Shaping a nanobody against a bacterial aldolase-like protein

The target is a bacterial protein containing a class II aldolase/adducin N-terminal domain. Its site is mostly helical, with hydrophobic side chains bordered by polar loops and a charged tail. The binder is a 113-residue nanobody. Nothing here was made or tested in a lab: structures and binding effects alike are computed.

Target sequence: MSLKNIDRKWIEDFIEISRRIPRRGLTFGGGGGNSLRIPNADRVLIKGWEVASEDLREQDIALVDLQGNALNEVKICLEGPLHLEVLKARKDIGAVIHAHPPYSTAFGNIRPSLTEGDLKNYPFLRQAVYSSYAEPGSDDLARFVSEPFRKDGVICVFMQDHGVTVVGPDIYTAYHRLDFLEGASKAFALTALLKETKTGRR

Starting nanobody: QVQLQESGGGLVQAGGSLRLSCAASGNPYSFIVMGWYRQAPGKEREFVAAITIDGITVYADSVKGRFTISRDNAKNTVYLQMNSLKPEDTAVYYCASILADYWGQGTQVTVSS

Computed backbone of the complex, before any changes:
């Protein structure tokens, strides 16, 4: 079954964001993917199996319902179950992006202690939580990541030794949140590094 | 398990050059910011240079213009090119994954006058 009867806007936005993420350096190592829920329909677009996001074409898009029943012939990506559990975690989640942004992944692994000054400079971090490690593609990973999103206001989960998952009401909002998260994580890392040049002792 | 292994230390005359290497293994996301520290006898370990995964470099004032940090991400290896060496550069040099707080065992650099 093709993407017949899916508004071209959703397909075009999905492809553009899928290609933009690696082009903008917001993932590392080729991993990750995106999903979006079609408004007012039990239909989800998810990145297909074993496709590089920068090369994604319309034929590489999986169509499923929220229960994961296949509606076309494209197999969902490895973390497809994670995407579906996160979409189901809250009704205001219309899109999910899982990525491997270098600075944000490092930030989530280190779990730095944040002062009120840090949170004032990076207020986005008030809406982020950490999740424990689980094997890529496992049911435990999908559960560990989706459970924090059940709490209102959570928009980002740092996935220990893996990457991040970011949500939005639509795919462009999810993308801009990922972009902002990586910018903030990089600024935090560079600020910490510049402090080393002043004190220099470790 | 992350492991950092330094090499390339040794004895050199003042004005000479050495190149240190740091081979990193383990979780690649632990190597976003890599750097070098040094510790002279009886002194605190001090910052020398750092490099981010996307090539941003920072140097201590005492080595700026003489030392160059670089990295080969395909090999997970960080380098410190040390030129115009001075006796005060004598120290054990440590590779570090700065944000993850992992450290190598160190390599001795001795600069004779």
């Amino acid at each position: 079954m093709s993407l017949k009867n899916i508004d071209r806007k959703w397909i075009e936005d999905f492809i553009e964001i899928s290609r933009r993420i690696p082009r903008r350096g917001l993932t590392f190592g080729g991993g990750g993917g995106n999903s979006l829920r079609i408004p007012n329909a039990d239909r989800v677009l998810i990145k297909g199996w074993e496709v590089a996001s920068e090369d994604l074409r319309e034929q590489d898009i999986a169509l499923v319902d929220l229960q994961g029943n296949a509606l076309n012939e494209v197999k969902i990506c490895l973390e497809g179950p994670l995407h579906l559990e996160v979409l189901k975690a809250r009704k205001d989640i219309g899109a999910v992006i899982h990525a491997h942004p270098p600075y944000s992944t490092a930030f989530g692994n280190i779990r730095p202690s944040l002062t009120e000054g840090d949170l004032k400079n990076y207020p986005f971090l008030r809406q982020a939580v950490y999740s424990s490690y689980a094997e890529p593609g496992s049911d435990d990973l999908a559960r560990f990541v989706s459970e924090p999103f059940r709490k209102d206001g959570v928009i980002c989960v740092f996935m220990q030794d893996h990457g991040v998952t970011v949500v939005g009401p639509d795919i462009y909002t999810a993308y801009h949140r990922l972009d902002f998260l990586e910018g903030a994580s990089k600024a935090f890392a560079l600020t910490a590094l510049l402090k080393e040049t002043k004190t220099g002792r470790r | 398990q992350v492991q950092l292994q330094e090499s390339g230390g040794g004895l050199v005359q003042a004005g000479g050059s050495l190149r240190l290497s740091c081979a990193a293994s383990g979780n690649p996301y632990s190597f976003i910011v890599m750097g070098w520290y040094r510790q002279a006898p009886g002194k605190e370990r001090e910052f020398v240079a750092a490099i981010t995964i996307d090539g941003i470099t920072v140097y201590a004032d005492s080595v700026k213009g003489r030392f160059t940090i670089s990295r080969d991400n395909a090999k997970n290896t960080v380098y410190l090119q040390m030129n115009s060496l001075k006796p005060e550069d004598t120290a054990v040099y440590y590779c570090a994954s700065i944000l993850a707080d992992y450290w190598g065992q160190g390599t001795q650099v001795t600069v004779s006058s």

Numbering runs sequentially along each chain, without an antibody scheme. Each step makes one or more swaps in the template, the best design so far.

Step 1 is Y29->T in CDR1, the first binding loop. The tyrosine lies against target F28, H100 and T105 and hydrogen-bonds to H100. This binder is predicted to bind about as strongly as the template, which stays as it is. Threonine keeps the contact with T105 and finds a hydrogen bond to target N109, which may offset the loss of the ring.

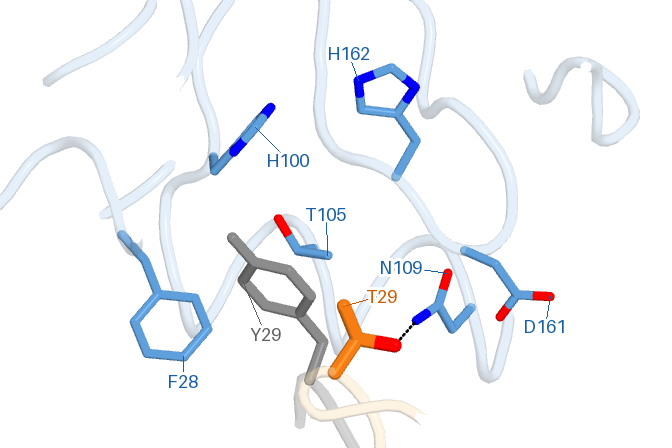
Y29->T near target F28, H100, T105 and N109, with the old side chain gray, the new one orange and target residues blue. The close-ups each come from a single predicted structure, whose polar contacts are dashed; the description keeps to bonds found in a majority of the models.

Step 2, I32->V, shortens a CDR1 side chain resting on target P102, Y103 and A106. The predicted effect is favorable, and V32 enters the template. Valine touches the same three residues, while two polar links to the target's tail drop out elsewhere. The contacts do not explain the gain.

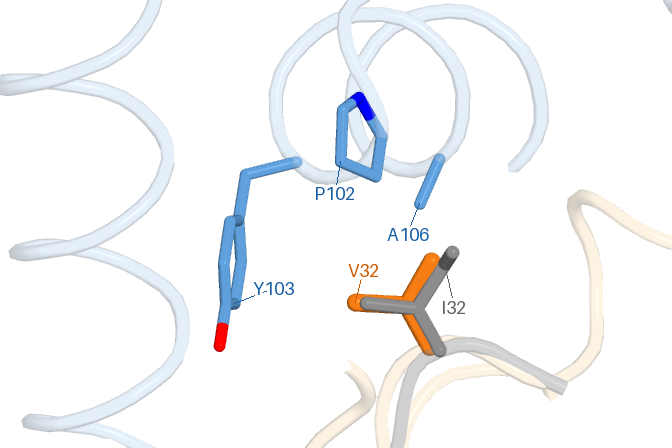
I32->V beside target P102, Y103 and A106.

Step 3 is L99->V/A100->L in CDR3, where L99 sits against target I110 and A189, and A100 just grazes I110. The pair weakens predicted binding. Valine loses A189, and the new leucine only brushes target A106, N109 and I110. The bulk may have moved to where it packs less well, though neither swap can be blamed alone.

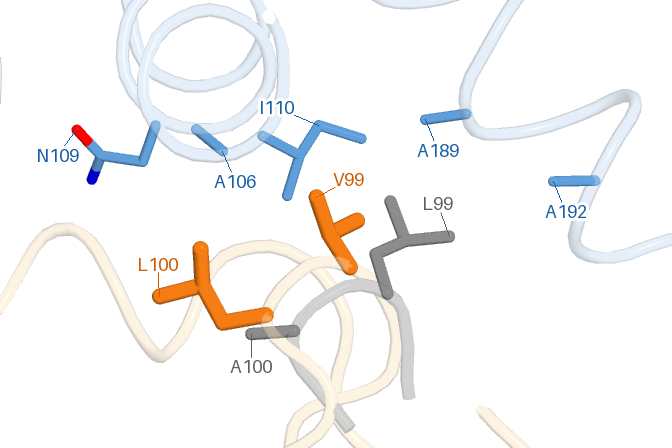
L99->V/A100->L with target A106, N109, I110 and A189.

Step 4, T52->N, changes a CDR2 threonine that hydrogen-bonds to target Y103. Relative to the template, this variant is expected to bind far worse. No reliable bound arrangement emerges, so there are no new contacts to read. Asparagine is also polar, but its different reach and shape may not suit this spot.

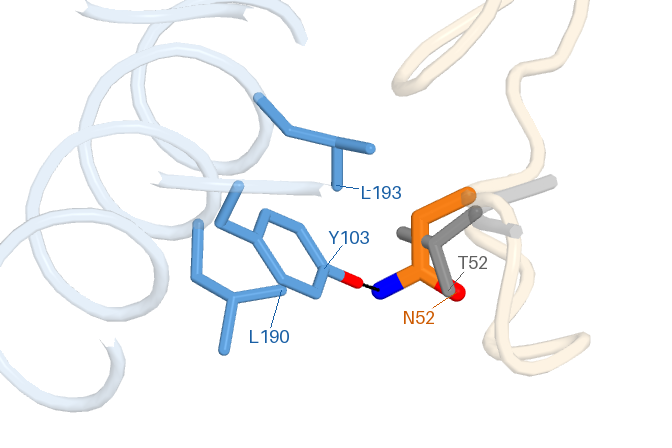
T52->N near target Y103, L190 and L193.

Step 5 is Y29->K/I56->E. In the template, Y29 contacts target F28, H100, T105 and H162, and I56 in CDR2 rests on target L190. This binder is predicted to bind far more weakly, and it cannot be placed on the target with confidence. Putting charges where uncharged side chains were packed is a plausible cost at either position.

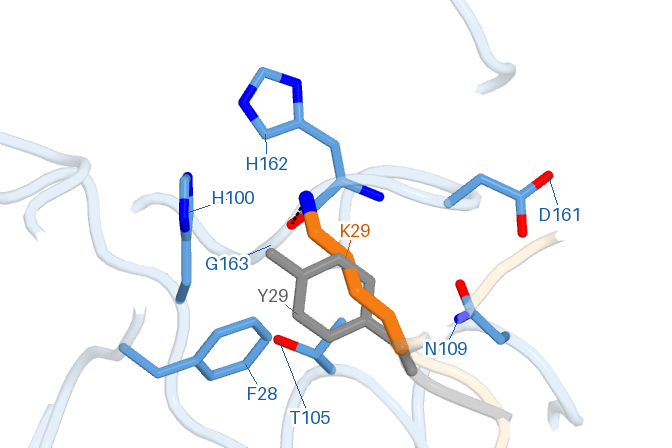
Y29->K among target F28, H100, T105 and H162.

Step 6 is I53->P/D54->N in CDR2. I53 touches target F28, P102 and Y103, while D54 hydrogen-bonds to that same Y103 and forms a salt bridge with target K186. The prediction is strongly unfavorable, with no dependable model of the complex. Proline may distort the loop and asparagine lacks the charge for a salt bridge, but their effects cannot be separated.

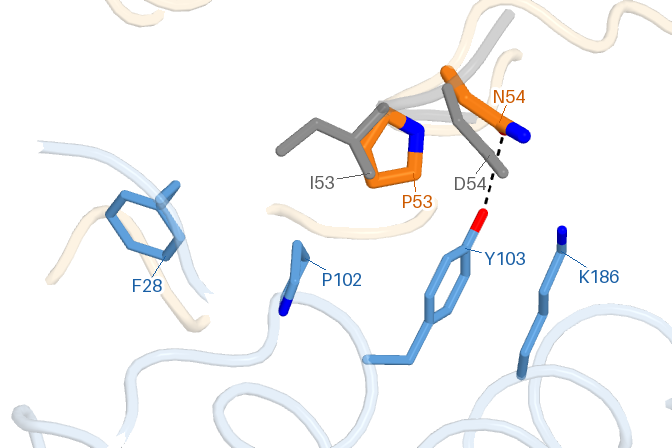
I53->P/D54->N with target F28, P102, Y103 and K186.

Step 7, L99->P, replaces the CDR3 leucine that meets target I110 and A189. The swap weakens modelled binding. Proline makes only glancing contact with target A192. Binder I98 picks up target L193, but binder Y37 loses its hydrogen bond to target R202. Proline's compact ring probably cannot fill the space leucine occupied.

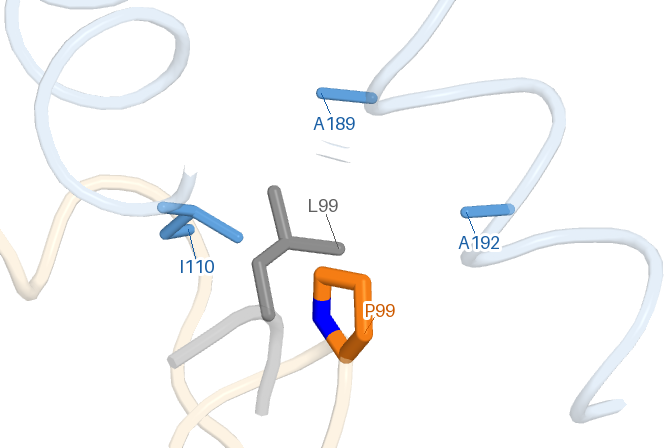
L99->P near target I110, A189 and A192.

Step 8, T52->V/D101->G, alters two polar contacts: the hydrogen bond from T52 to target Y103, and the salt bridge from D101 in CDR3 to target R202. Against the template, predicted binding is far worse, and the binder's placement is uncertain. Valine has roughly threonine's shape without the hydroxyl, and glycine has no side chain, so either loss could be responsible.

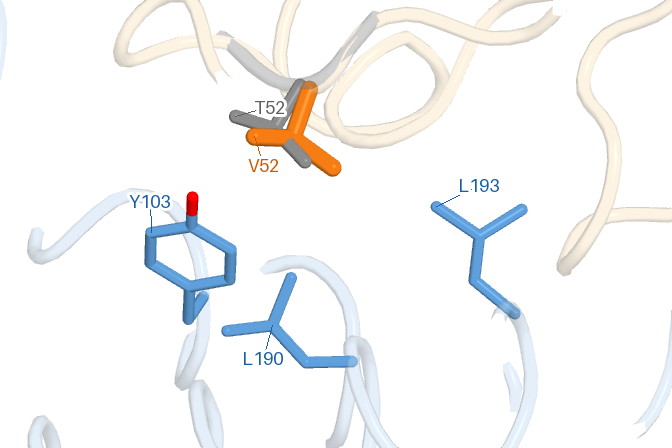
T52->V near target Y103, L190 and L193.

Step 9 is Y29->S/V58->F. Y29 lies against target F28, H100, T105 and H162, and V58 in CDR2 touches target L193 and T197. This binder is predicted to bind more strongly, and both swaps carry forward. Serine touches T105 and hydrogen-bonds to target N109, while phenylalanine keeps valine's partners and adds target L190 and L194. Since the similar Y29->T was neutral, wider hydrophobic coverage is a plausible reason, although neither swap is tried alone.

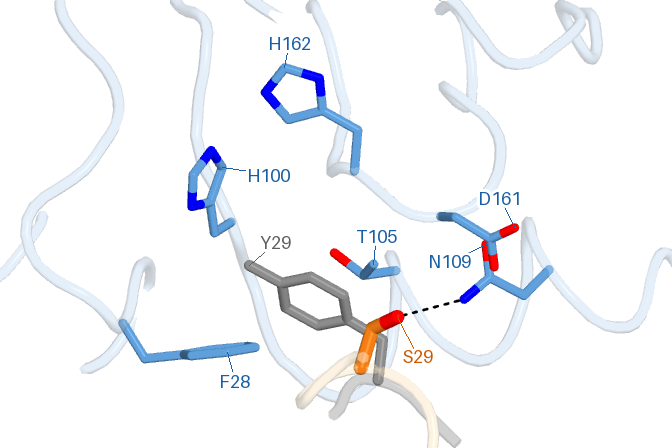
Y29->S with target F28, H100, T105, N109 and H162.

Step 10 is L99->A/D101->E. In this template, L99 leans on target I110 and D101 pairs with target R202. The computed effect is unfavorable. Alanine hardly reaches I110, glutamate finds no lasting partner, and binder E44 and R45 lose contacts with the target's tail. Keeping the negative charge does not preserve the salt bridge here, though lost packing could also explain the decline.

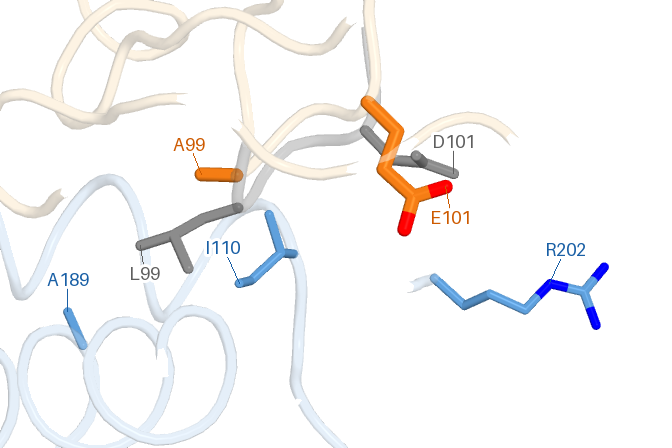
L99->A/D101->E with target I110, A189 and R202.

Step 11, S29->D, replaces the serine that touches target T105 and hydrogen-bonds to target N109. The swap weakens predicted binding. Aspartate stays against T105 but loses the hydrogen bond, and binder I53 slips off target Y103. A negative charge may also be unwelcome so near target D161.

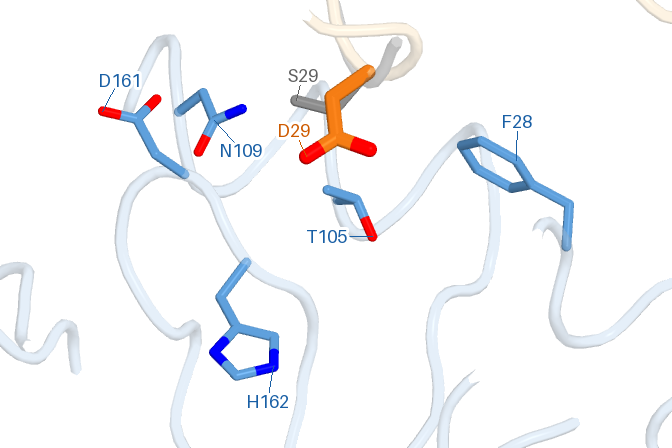
S29->D near target T105, N109 and D161.

Step 12, F58->M, changes the ring that spans target L190, L193, L194 and T197. Relative to the template, this variant is expected to bind worse. Methionine holds three of those partners but loses L190. This suggests that a broad, rigid ring covers the leucine patch better than a flexible chain does.

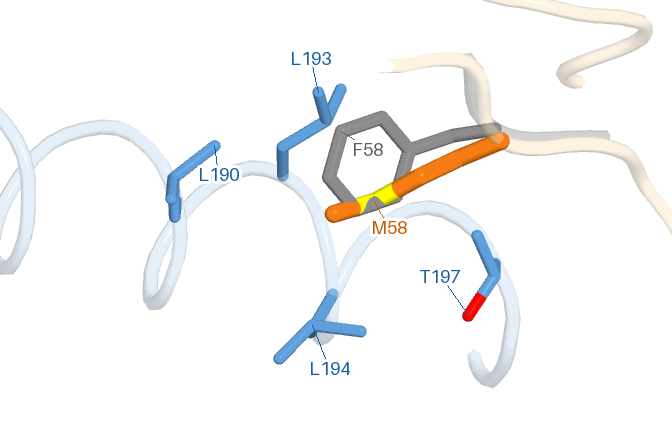
F58->M against target L190, L193, L194 and T197.

Step 13 is V33->K/I56->R. V33 in CDR1 rests on target L193, and I56 on target L190. This binder is predicted to bind far more weakly, and no trustworthy bound structure results. Both swaps bring charge to leucines that cannot pair with it, a likely penalty that echoes step 5, although neither swap is isolated.

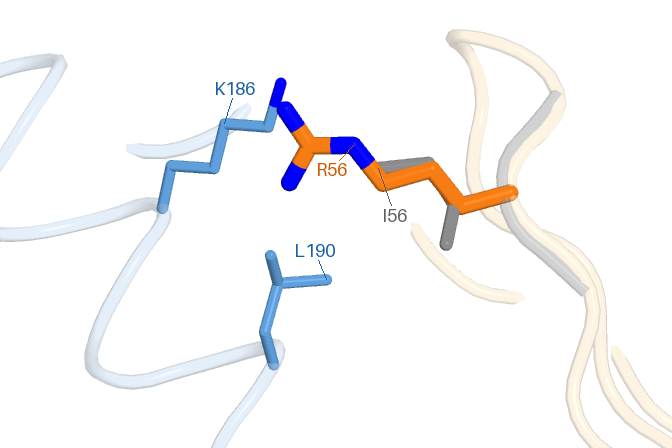
I56->R laid onto the earlier design's pose, near target K186 and L190.

Step 14, L99->W, enlarges the CDR3 residue that contacts target I110. The predicted effect is unfavorable. Tryptophan reaches target A106, F107, I110, F188 and A189, so the contacts alone do not explain the loss. The large ring may fit only with strain, and touching more of the target need not mean fitting it better.

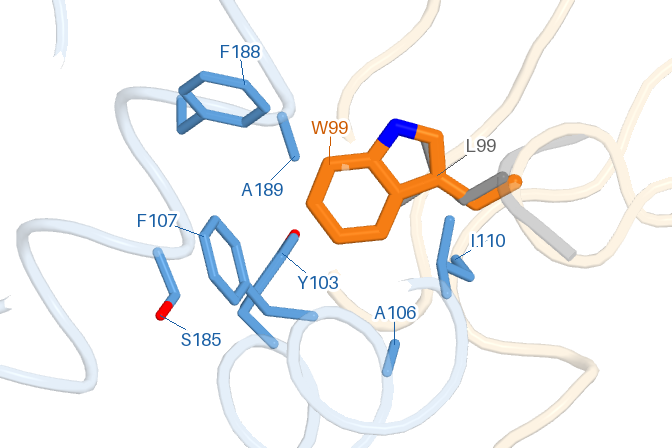
L99->W among target A106, F107, I110, F188 and A189.

Step 15, S30->Y, changes a CDR1 serine with no consistent target contact. The swap strengthens predicted binding and is kept. Tyrosine lies against target N109 and D161 and hydrogen-bonds to target Q160 and D161, while binder A50 regains target L193. The gain probably comes from giving an idle position both a ring for packing and a polar group suited to this edge of the site.

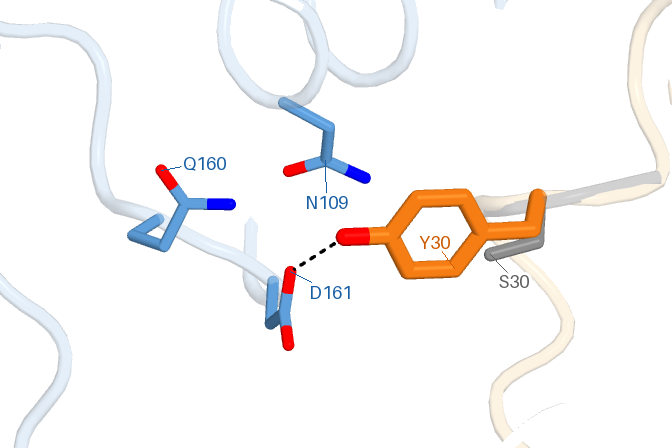
S30->Y with target N109, Q160 and D161.

The best design overall carries Y29->S/S30->Y/I32->V/V58->F. It is predicted to bind far better than the starting nanobody, and its interface is modelled with confidence.

Final nanobody: QVQLQESGGGLVQAGGSLRLSCAASGNPSYFVVMGWYRQAPGKEREFVAAITIDGITFYADSVKGRFTISRDNAKNTVYLQMNSLKPEDTAVYYCASILADYWGQGTQVTVSS

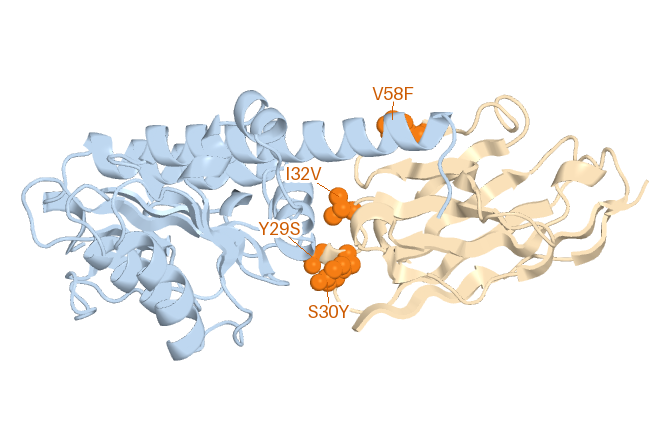
The whole final complex, with the target pale blue, the binder pale orange and the side chains that differ from the start as orange spheres.

The predictions favor hydrophobic cover for the target's helices. Binder V33, A50, I56, F58 and I98 share the patch around target L190 and L193, with phenylalanine preferred to methionine at 58. Valine suits binder position 32, against target P102, Y103 and A106, and leucine at binder position 99 fares better than proline or tryptophan. At the polar edge, the favored binder has a small hydroxyl side chain at 29 for target N109 and a tyrosine at 30 for target Q160 and D161.

They also favor keeping binder T52, I53 and D54 around target P102, Y103 and K186, and binder D101 paired with target R202. Framework residues Y37, E44, R45, F47 and W103 hold the target's tail in the model, though no step varies them. The changes to avoid, several seen only in paired swaps, are charges at binder positions 29, 33 and 56, prolines at 53 and 99, and replacements for the short polar side chains at 52, 54 and 101.